# Editing an Antibody Fv Against a Chlorobium RelE/ParE Family Toxin

The surface covered by this antibody Fv consists of a strand and two neighboring helices of a type II toxin-antitoxin system RelE/ParE family toxin from Chlorobium. The strand offers exposed backbone and basic side chains, while the helices present a hydrophobic patch with an acidic rim. All structures and binding outcomes described here are computed, and none has been tested by experiment.

Target sequence: MKYRIVSLAAEDLAGAVNYYEAQRAGLGSDFLDEFEASLDRICQCPDAWREVSHNHRRHLFRRFPYAVLYYNDGNEIIVSGVMNLRMDPEKQRQRIERM

Starting design: VH: QVQLVQSGAEVKKPGSSVKVSCKASGGTFDANRFGWVRQAPGQGLEWVGSVFIMLDYTNYARKFQGRVTITADKSSNIAYMELTSLRFEDTAVYYCARGGSESSGGGGYLPRSGLGVWGQGTTVTVSS VL: QSALTQPPSASGSPGQSVTISCTGTYNDAIHRNSVSWYQQHAGKVPKLMIFEVDKRPSGVPDRFSGSKSGNTASLTVSGLQAEDEADYYCSSGYLFKVYYVFGGGTKLTVL

Predicted complex (target, then binder):
């Protein structure tokens, strides 16, 4: 199944990669590996992952406290966010509602 | 129609540095990935390194780690590759090449693999 | 010592089909269907012929096709023409962390 990444999700991804690379050389690369793996799993089984709001789902990273936010628009997977799960729960909820 | 125009040929001495530029026109610079690929005389293609401009993320082949720096200037749409501590075996044609993502009618980015647009190449000759 | 191994040469007569292989030396060298194939005529810049294993850019003839099975990707050139005589390179890599490798290249001769 094909996918697209919206600008906000690309910004999330860039921010996370820069953050982890600043913590230790190579962690940004590890984060990108997990992101690609998450996309592969989402595209293989789009409906297998937890629904977080109407028509929107999340896929958890294994090694990092992040999730890929996505929905299926009937034609392709739309990656709408790469969300930090340790941020304020209200901000997480607001992010999901704005999707 | 995306075009990549590279800086001119360079003759350098061993131990010096070279910085090759690659100006992109016609297309979206920020959403793109720029790779640097070299080819020594009579040899195959060798990946040097790449930058994903949207992510501000750069990766290098292990062979060049510590000697190469790849940067991009978004305001001028120019990507750069600098190679330091030049050796005779660095004599090659250095290509910049663009992969990328493409906007669809629904917005966002669709990343594509492969380097579809190539600059004309920059010959770097290292001699004493 | 490329992570991708190609035969150094291949040949065929006009009208025949030739297949060029590209085999990874590690389990993930042929990663996530990210294989590309490049054609390079002598003295010219490389041209992308196949991306994402089996997709053709606009303007590439459909007699060029790609496939993958396990850790081996293949480029098939059918209906060989004299103009197909060139060097062919496979490449594989990671889309987001922009790490790439090239095969050593295959010189295709049209007899």
């Amino acid at each position: 199944m094909k996918y697209r990444i919206v600008s906000l999700a690309a910004e999330d991804l860039a921010g996370a990669v820069n953050y982890y690379e600043a913590q230790r050389a190579g962690l940004g690369s590890d984060f990108l590996d997990e992101f690609e793996a998450s996309l592969d799993r989402i595209c293989q089984c789009p409906d297998a992952w937890r629904e977080v709001s109407h028509n929107h789902r999340r896929h958890l990273f294994r090694r990092f406290p992040y999730a890929v936010l996505y929905y299926n628009d009937g034609n392709e997977i739309i990656v709408s966010g790469v969300m930090n799960l340790r941020m304020d729960p209200e901000k997480q909820r607001q992010r999901i509602e704005r999707m | 129609q995306v075009q990549l125009v590279q800086s001119g040929a360079e003759v350098k001495k061993p131990g010096s540095s070279v910085k090759v530029s690659c100006k992109a026109s016609g297309g979206t610079f920020d959403a793109n990935r720029f790779g640097w690929v070299r080819q020594a005389p009579g040899q195959g293609l060798e990946w040097v390194g790449s930058v994903f401009i949207m992510l501000d993320y750069t990766n290098y082949a292990r062979k060049f780690q510590g000697r190469v720096t790849i940067t991009a200037d978004k305001s001028s749409n120019i990507a750069y590759m600098e190679l330091t501590s030049l050796r005779f075996e660095d004599t090659a044609v250095y290509y910049c090449a663009r992969g990328g993502s493409e906007s669809s009618g629904g917005g966002g980015y669709l990343p594509r693999s492969g380097l579809g647009v190539w600059g004309q190449g920059t010959t770097v000759t290292v001699s004493s | 010592q490329s992570a991708l191994t190609q035969p150094p040469s291949a040949s065929g007569s006009p009208g025949q089909s030739v297949t060029i292989s590209c085999t990874g030396t590690y389990n993930d060298a042929i990663h996530r269907n990210s294989v590309s194939w490049y054609q390079q005529h002598a003295g010219k810049v490389p041209k992308l012929m196949i991306f994402e294993v089996d997709k053709r850019p606009s303007g590439v003839p459909d007699r060029f096709s790609g496939s993958k099975s396990g850790n081996t990707a293949s480029l098939t050139v059918s209906g060989l023409q004299a103009e197909d005589e060139a060097d062919y390179y496979c490449s594989s890599g990671y889309l987001f962390k922009v790490y790439y490798v090239f095969g050593g290249g295959t010189k295709l001769t049209v007899l």

Numbering is sequential along each chain and follows no antibody scheme. Binder residues are labeled VH or VL, and unlabeled residues belong to the target. Each variant is made from, and compared with, the best design so far, called the incumbent.

## 1. VH Gly108Ile + VL Arg32His + VL Phe96Met

Adding these edits should make binding about the same, so the starting design remains the incumbent. VL His32 gives up a salt bridge to Asp40, and VL Met96 reaches Leu32 but loses the phenylalanine's packing on Tyr3, Ile5 and Leu39. A new backbone hydrogen bond from VH Ile108, in CDR-H3, to Ile5 may help offset these losses.

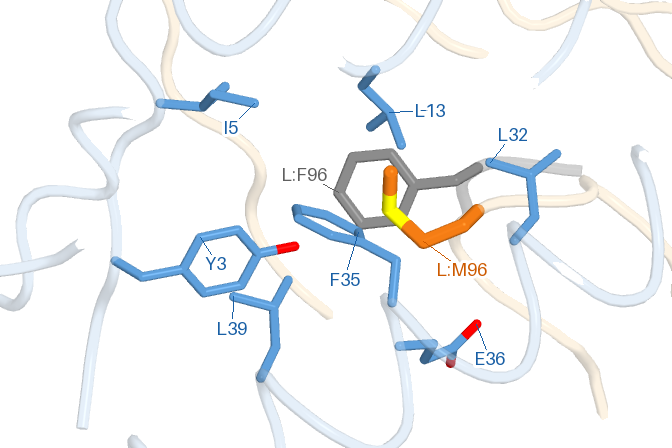
VL Phe96Met near Tyr3, Leu32 and Phe35, with the old side chain gray, the new one orange and target residues blue. In every panel, a dashed line is a polar contact in that particular model; the discussion ignores those that don't recur across predictions.

## 2. VH Tyr57Phe + VL Tyr94Trp

Computationally, this variant binds far less favorably than the incumbent. Without its hydroxyl, the CDR-H2 ring at VH 57 keeps Leu32 but no longer rests against Val17. VL Trp94 gains a hydrogen bond to Asp33. Reduced helix coverage or added bulk in CDR-L3 may contribute, but the contacts do not explain so large a decline.

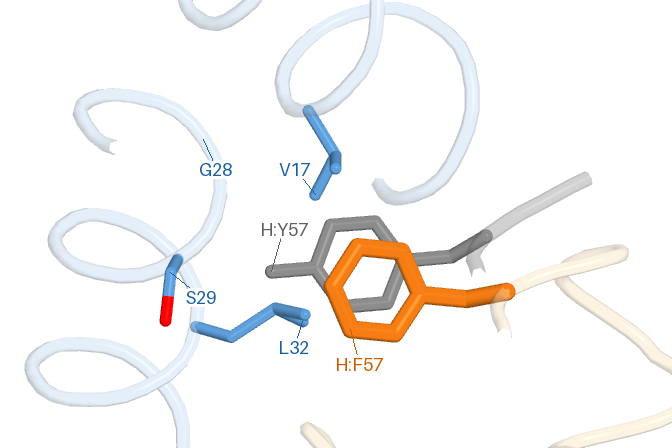
VH Tyr57Phe beside Val17, Gly28, Ser29 and Leu32.

## 3. VH Leu110Glu + VL Phe96Leu

The binder with this pair should hold the target less avidly than the incumbent. VH Glu110 loses the leucine's contact with Tyr3. VL Leu96 keeps Phe35 and Glu36 but falls short of Tyr3, Ile5 and Leu39. Both edits remove hydrophobic packing around Tyr3, a plausible source of the penalty.

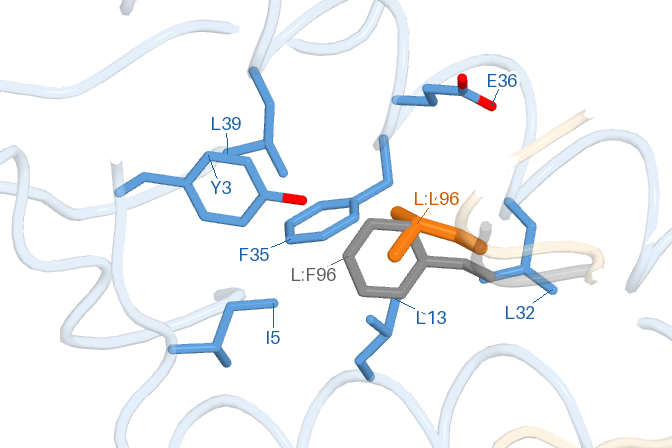
VL Phe96Leu among Tyr3, Ile5, Phe35 and Leu39.

## 4. VH Tyr109Arg + VL Tyr94Asp + VL Leu95Phe

Following these edits, the complex is predicted to be far less stable. In the incumbent, VH Tyr109 pairs its backbone with that of Ile5, and both VL residues brush Glu36. The variant cannot be placed reliably, so its contacts are unknown. An aspartate near Asp33 and Glu36 could be repelled, although no edit is isolated.

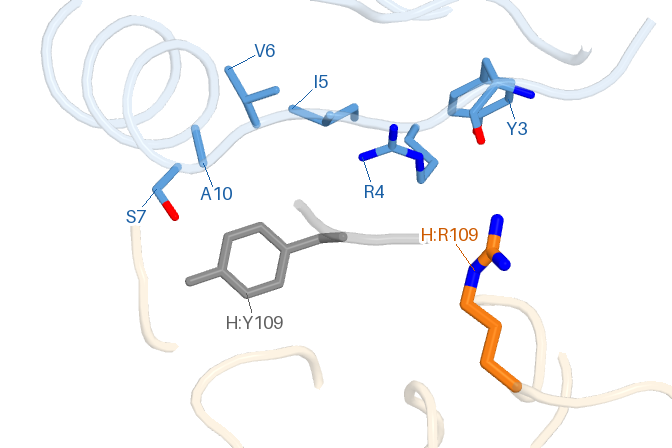
VH Tyr109Arg laid onto the incumbent's pose, near Arg4, Ile5 and Ala10.

## 5. VH Leu110Tyr + VL Leu95Met + VL Phe96Met

Modeling estimates that this combination diminishes binding. VH Tyr110 extends from Tyr3 to Lys2 and Arg4 and hydrogen-bonds to Glu76, while VL Met95 stays peripheral. However, VL Met96 loses Tyr3, Glu36 and Leu39, and VL Lys97 stops packing against Asp33. The gains along the strand apparently fail to compensate.

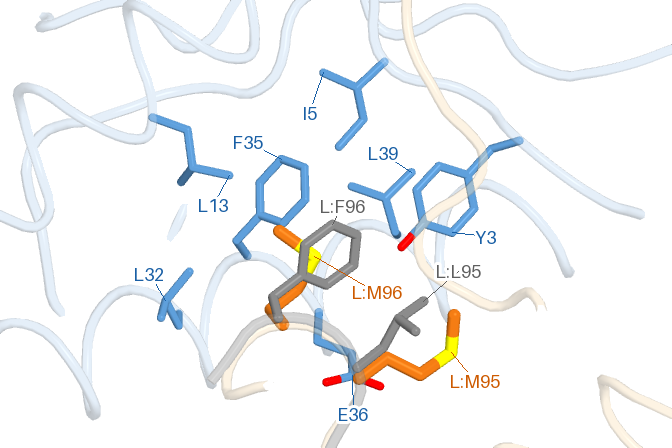
VL Phe96Met + VL Leu95Met with Ile5, Leu32, Phe35 and Glu36.

## 6. VH Gly106Lys + VH Gly107Ala + VL Phe96Val

With these edits, the binder is expected to engage the target less readily. Both glycines make backbone hydrogen bonds to Arg4 that their replacements lack, and VH Lys106 brings a positive charge close to that arginine. VL Val96 retains only Phe35 and Glu36. Repulsion and an underfilled hydrophobic patch are both plausible causes.

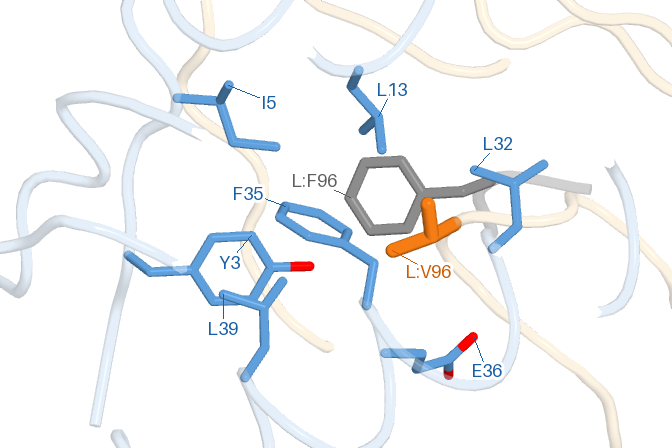
VL Phe96Val facing Ile5, Phe35, Glu36 and Leu39.

## 7. VH Tyr57Asn + VH Ser104Met + VH Tyr109Phe

Adding these edits should make binding much weaker. No dependable structure emerges, so only the old contacts offer clues. Asparagine removes the VH 57 ring that lies against Val17 and Leu32, and methionine lacks the hydroxyl of VH Ser104, which hydrogen-bonds to Arg4. VH Phe109 could in principle keep the backbone pairing with Ile5.

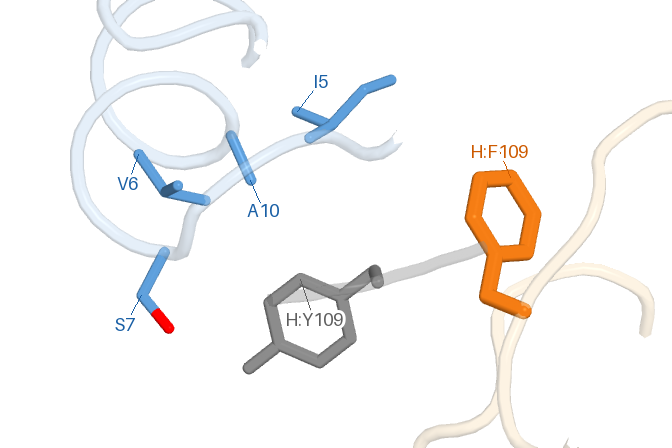
VH Tyr109Phe superposed on the incumbent's pose, beside Ile5, Val6, Ser7 and Ala10.

## 8. VH Leu110Arg + VL Leu95Met + VL Phe96Val

In the calculations, this variant binds less favorably than the incumbent. VH Arg110 exchanges Tyr3 for contact with Lys2 and a salt bridge to Glu76, and both VL residues gain backbone hydrogen bonds to Glu36. Yet VL Val96 again misses Tyr3, Ile5 and Leu39, suggesting that these polar gains cannot replace the lost packing.

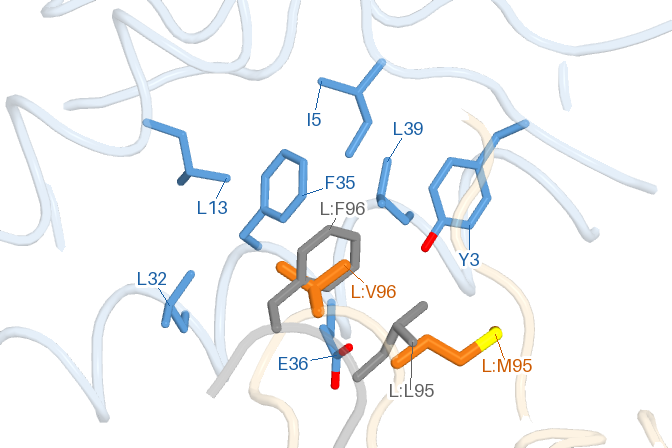
VL Phe96Val + VL Leu95Met near Tyr3, Phe35, Glu36 and Leu39.

## 9. VH Asp56Ser + VH Gly107Tyr + VL Phe96Arg

This variant should bind far less avidly than the incumbent, and its placement is uncertain. VH Asp56 has no lasting contact to lose, whereas VH Gly107 bonds to Arg4 through its backbone. Arginine at VL 96 would put a charge where phenylalanine meets Ile5, Phe35 and Leu39, probably a costly burial.

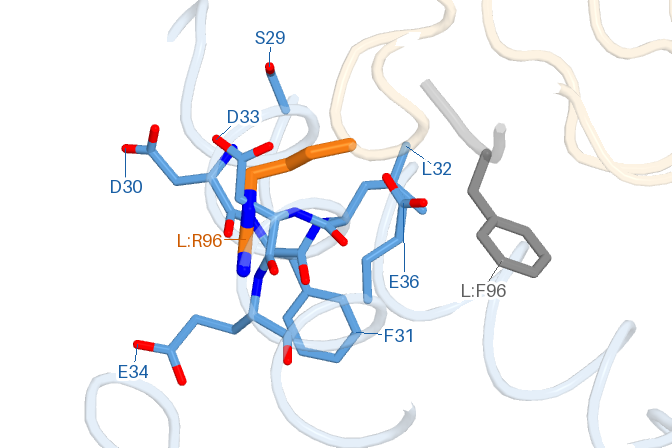
VL Phe96Arg laid onto the incumbent's pose, with Ser29, Leu32, Asp33 and Glu36.

## 10. VH Gly107Glu + VH Gly108Ser + VL Phe96His

After these edits, the modeled complex is far less stable and has no trustworthy geometry. Both glycines lie along the strand near Arg4, where side chains may restrict the loop. Histidine keeps a ring at VL 96 but is more polar, which may suit the hydrophobic patch poorly.

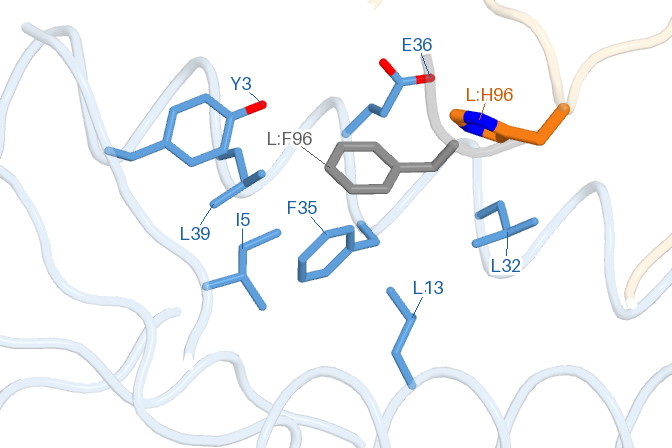
VL Phe96His overlaid on the incumbent's pose, among Tyr3, Ile5, Phe35 and Leu39.

## 11. VH Asp56Asn + VH Gly108Glu

Modeling estimates that this pair boosts binding, and the variant becomes the incumbent. Where glycine only grazes the strand, VH Glu108 lies against Arg4 and Val6 and forms a salt bridge with Arg4. VH Asn56 brushes Asn18, to which VH Leu55 gains a backbone hydrogen bond, although VL Phe96 loses Tyr3. Charge complementarity is a likely contributor, but either edit may matter.

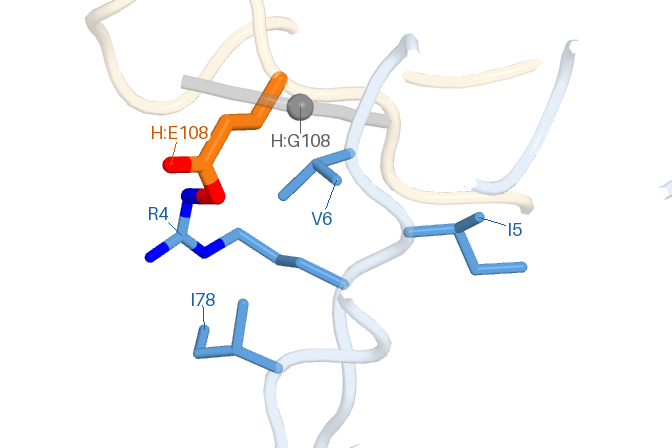
VH Gly108Glu with Arg4, Ile5, Val6 and Ile78.

## 12. VH Ser104Glu + VL Phe96Tyr + VL Lys97Gln

So edited, the binder is expected to engage the target much less readily. Its new contacts cannot be assigned with confidence. Glutamine cannot reproduce the salt bridge from VL Lys97 to Asp33, and tyrosine at VL 96 may push a hydroxyl into nonpolar surroundings. VH Ser104 only skims Arg4 in this incumbent.

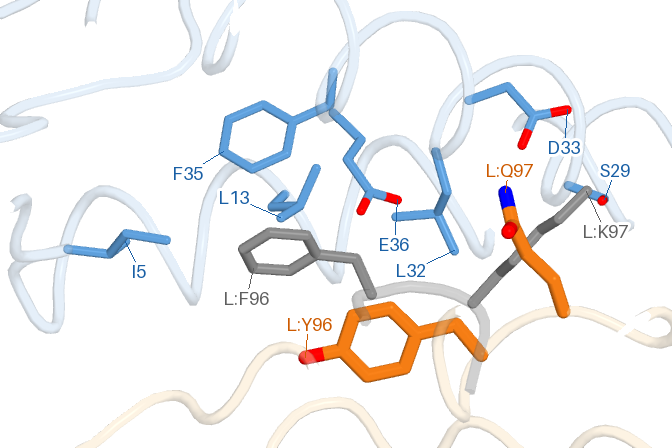
VL Phe96Tyr + VL Lys97Gln laid onto the incumbent's pose, near Ile5, Leu32, Asp33 and Phe35.

## 13. VH Gly107Ile + VL Arg32Thr + VL Tyr94Ile

Introducing these edits should weaken binding greatly. VL Thr32 loses the salt bridge to Asp40, while VL Ile94 stays marginal. VH Ile107 hardly meets Arg4, and its neighbors loosen: VH Glu108 stops packing against Arg4, and VH Tyr109 loses its backbone pairing with Ile5. A side chain at VH 107 may therefore disturb the loop's fit along the strand.

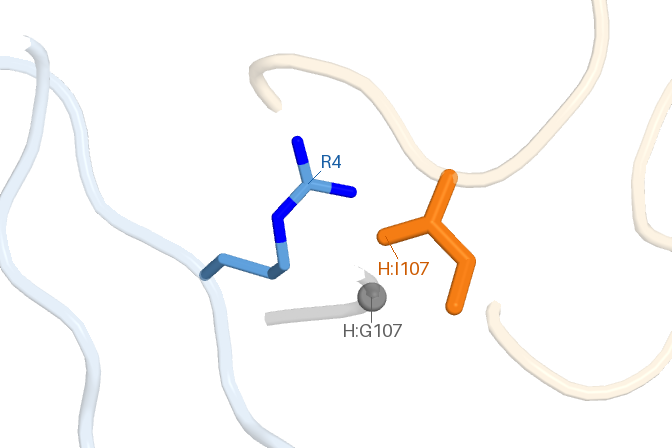
VH Gly107Ile near Arg4, with the incumbent laid onto the variant's pose.

## 14. VH Tyr57Trp + VH Leu110Arg + VH Gly116Asp

Computationally, this variant binds more favorably than the incumbent and replaces it. VH Trp57 keeps Val17, Ser29 and Leu32 and adds Glu21 and Gly28. VH Arg110 rests against Arg4, which leucine only brushes, and VH Asp116 makes no persistent contact. Elsewhere, VL His31 and VL Arg32 engage Glu36, and VL Phe96 regains Tyr3. The larger ring spanning both helices is an attractive explanation, though it is not tested alone.

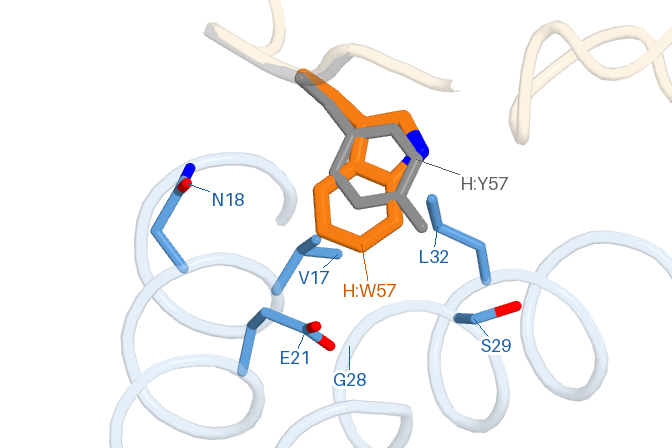
VH Tyr57Trp with Val17, Glu21, Gly28, Ser29 and Leu32.

## 15. VH Ser103Ile + VL His31Arg + VL Tyr94Ser

The binder with these edits should bind about as avidly as the incumbent, which is retained. VL Ser94 forms a hydrogen bond to Glu36 that tyrosine lacks, while VL Arg31 loses the histidine's bond to the same residue. The two changes may cancel. VH Ile103, like the serine, has no steady partner.

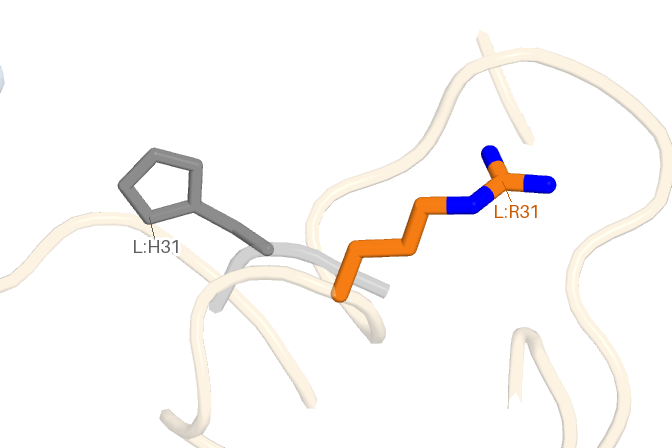
VL His31Arg, with the incumbent laid onto the variant's pose and no target residue close enough to draw.

## 16. VH Ser103Ile + VL Tyr94Ser + VL Leu95Val

Following these edits, the complex is predicted to be more stable, and the variant becomes the incumbent. VL Ser94 again bonds to Glu36, now alongside VL His31. VH Ile103 and VL Val95 touch the target only lightly. VH Tyr109 gains packing on Ile5 and VL Phe96 on Leu13, although VH Gly107 loses a backbone bond to Ser7. The advantage over variant 15 could reflect the retained histidine, the new valine or both.

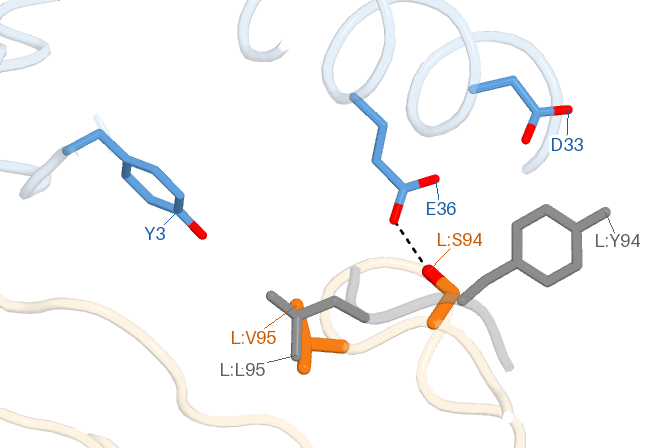
VL Tyr94Ser + VL Leu95Val beside Tyr3, Asp33 and Glu36.

## The resulting design and the target's preferences

Variant 16 is the best design overall and is predicted to bind far better than the start. It carries VH Asp56Asn + Tyr57Trp + Ser103Ile + Gly108Glu + Leu110Arg + Gly116Asp and VL Tyr94Ser + Leu95Val.

Final design: VH: QVQLVQSGAEVKKPGSSVKVSCKASGGTFDANRFGWVRQAPGQGLEWVGSVFIMLNWTNYARKFQGRVTITADKSSNIAYMELTSLRFEDTAVYYCARGGSEISGGGEYRPRSGLDVWGQGTTVTVSS VL: QSALTQPPSASGSPGQSVTISCTGTYNDAIHRNSVSWYQQHAGKVPKLMIFEVDKRPSGVPDRFSGSKSGNTASLTVSGLQAEDEADYYCSSGSVFKVYYVFGGGTKLTVL

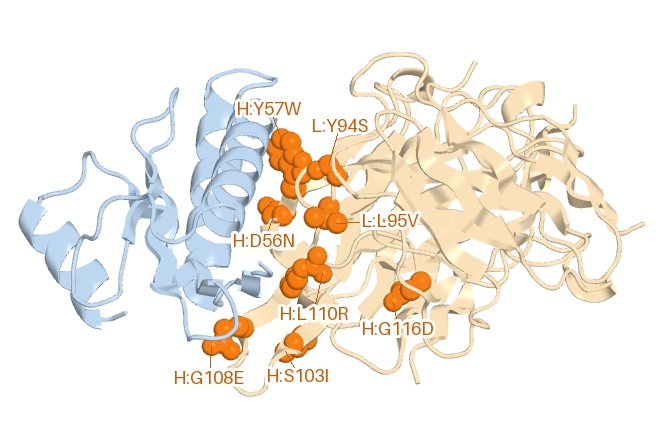
The whole final complex, with the target pale blue, the binder pale orange and side chains that differ from the start as orange spheres.

Because every variant combines edits, preferences at single positions remain inferences. On the hydrophobic patch, the predictions favor phenylalanine at VL 96, reaching Tyr3, Ile5, Leu13, Phe35 and Leu39. They also favor a broad tryptophan ring at VH 57, with nonpolar VH Met54 and VH Leu55 covering Ala10, Leu13 and Ala14.

Along the strand, they favor glycine at VH 107, backbone pairing between VH Tyr109 and Ile5, and acidic side chains around Arg4. In the final model, VH Glu108 lies against that arginine while VH Glu102 supplies the salt bridge. The acidic rim is best met by positive charges and hydrogen-bond donors: VL Lys97 at Asp33, VL Arg32 at Glu36 and Asp40, and VL His31 and VL Ser94 at Glu36.

The predictions argue against smaller or more polar residues at VL 96, where only one methionine variant breaks even. They likewise disfavor a side chain at VH 107, a positive charge at VH 106 and an acid at VL 94. Above all, they favor designs that add polar contacts at the edges while preserving the aromatic packing at the center.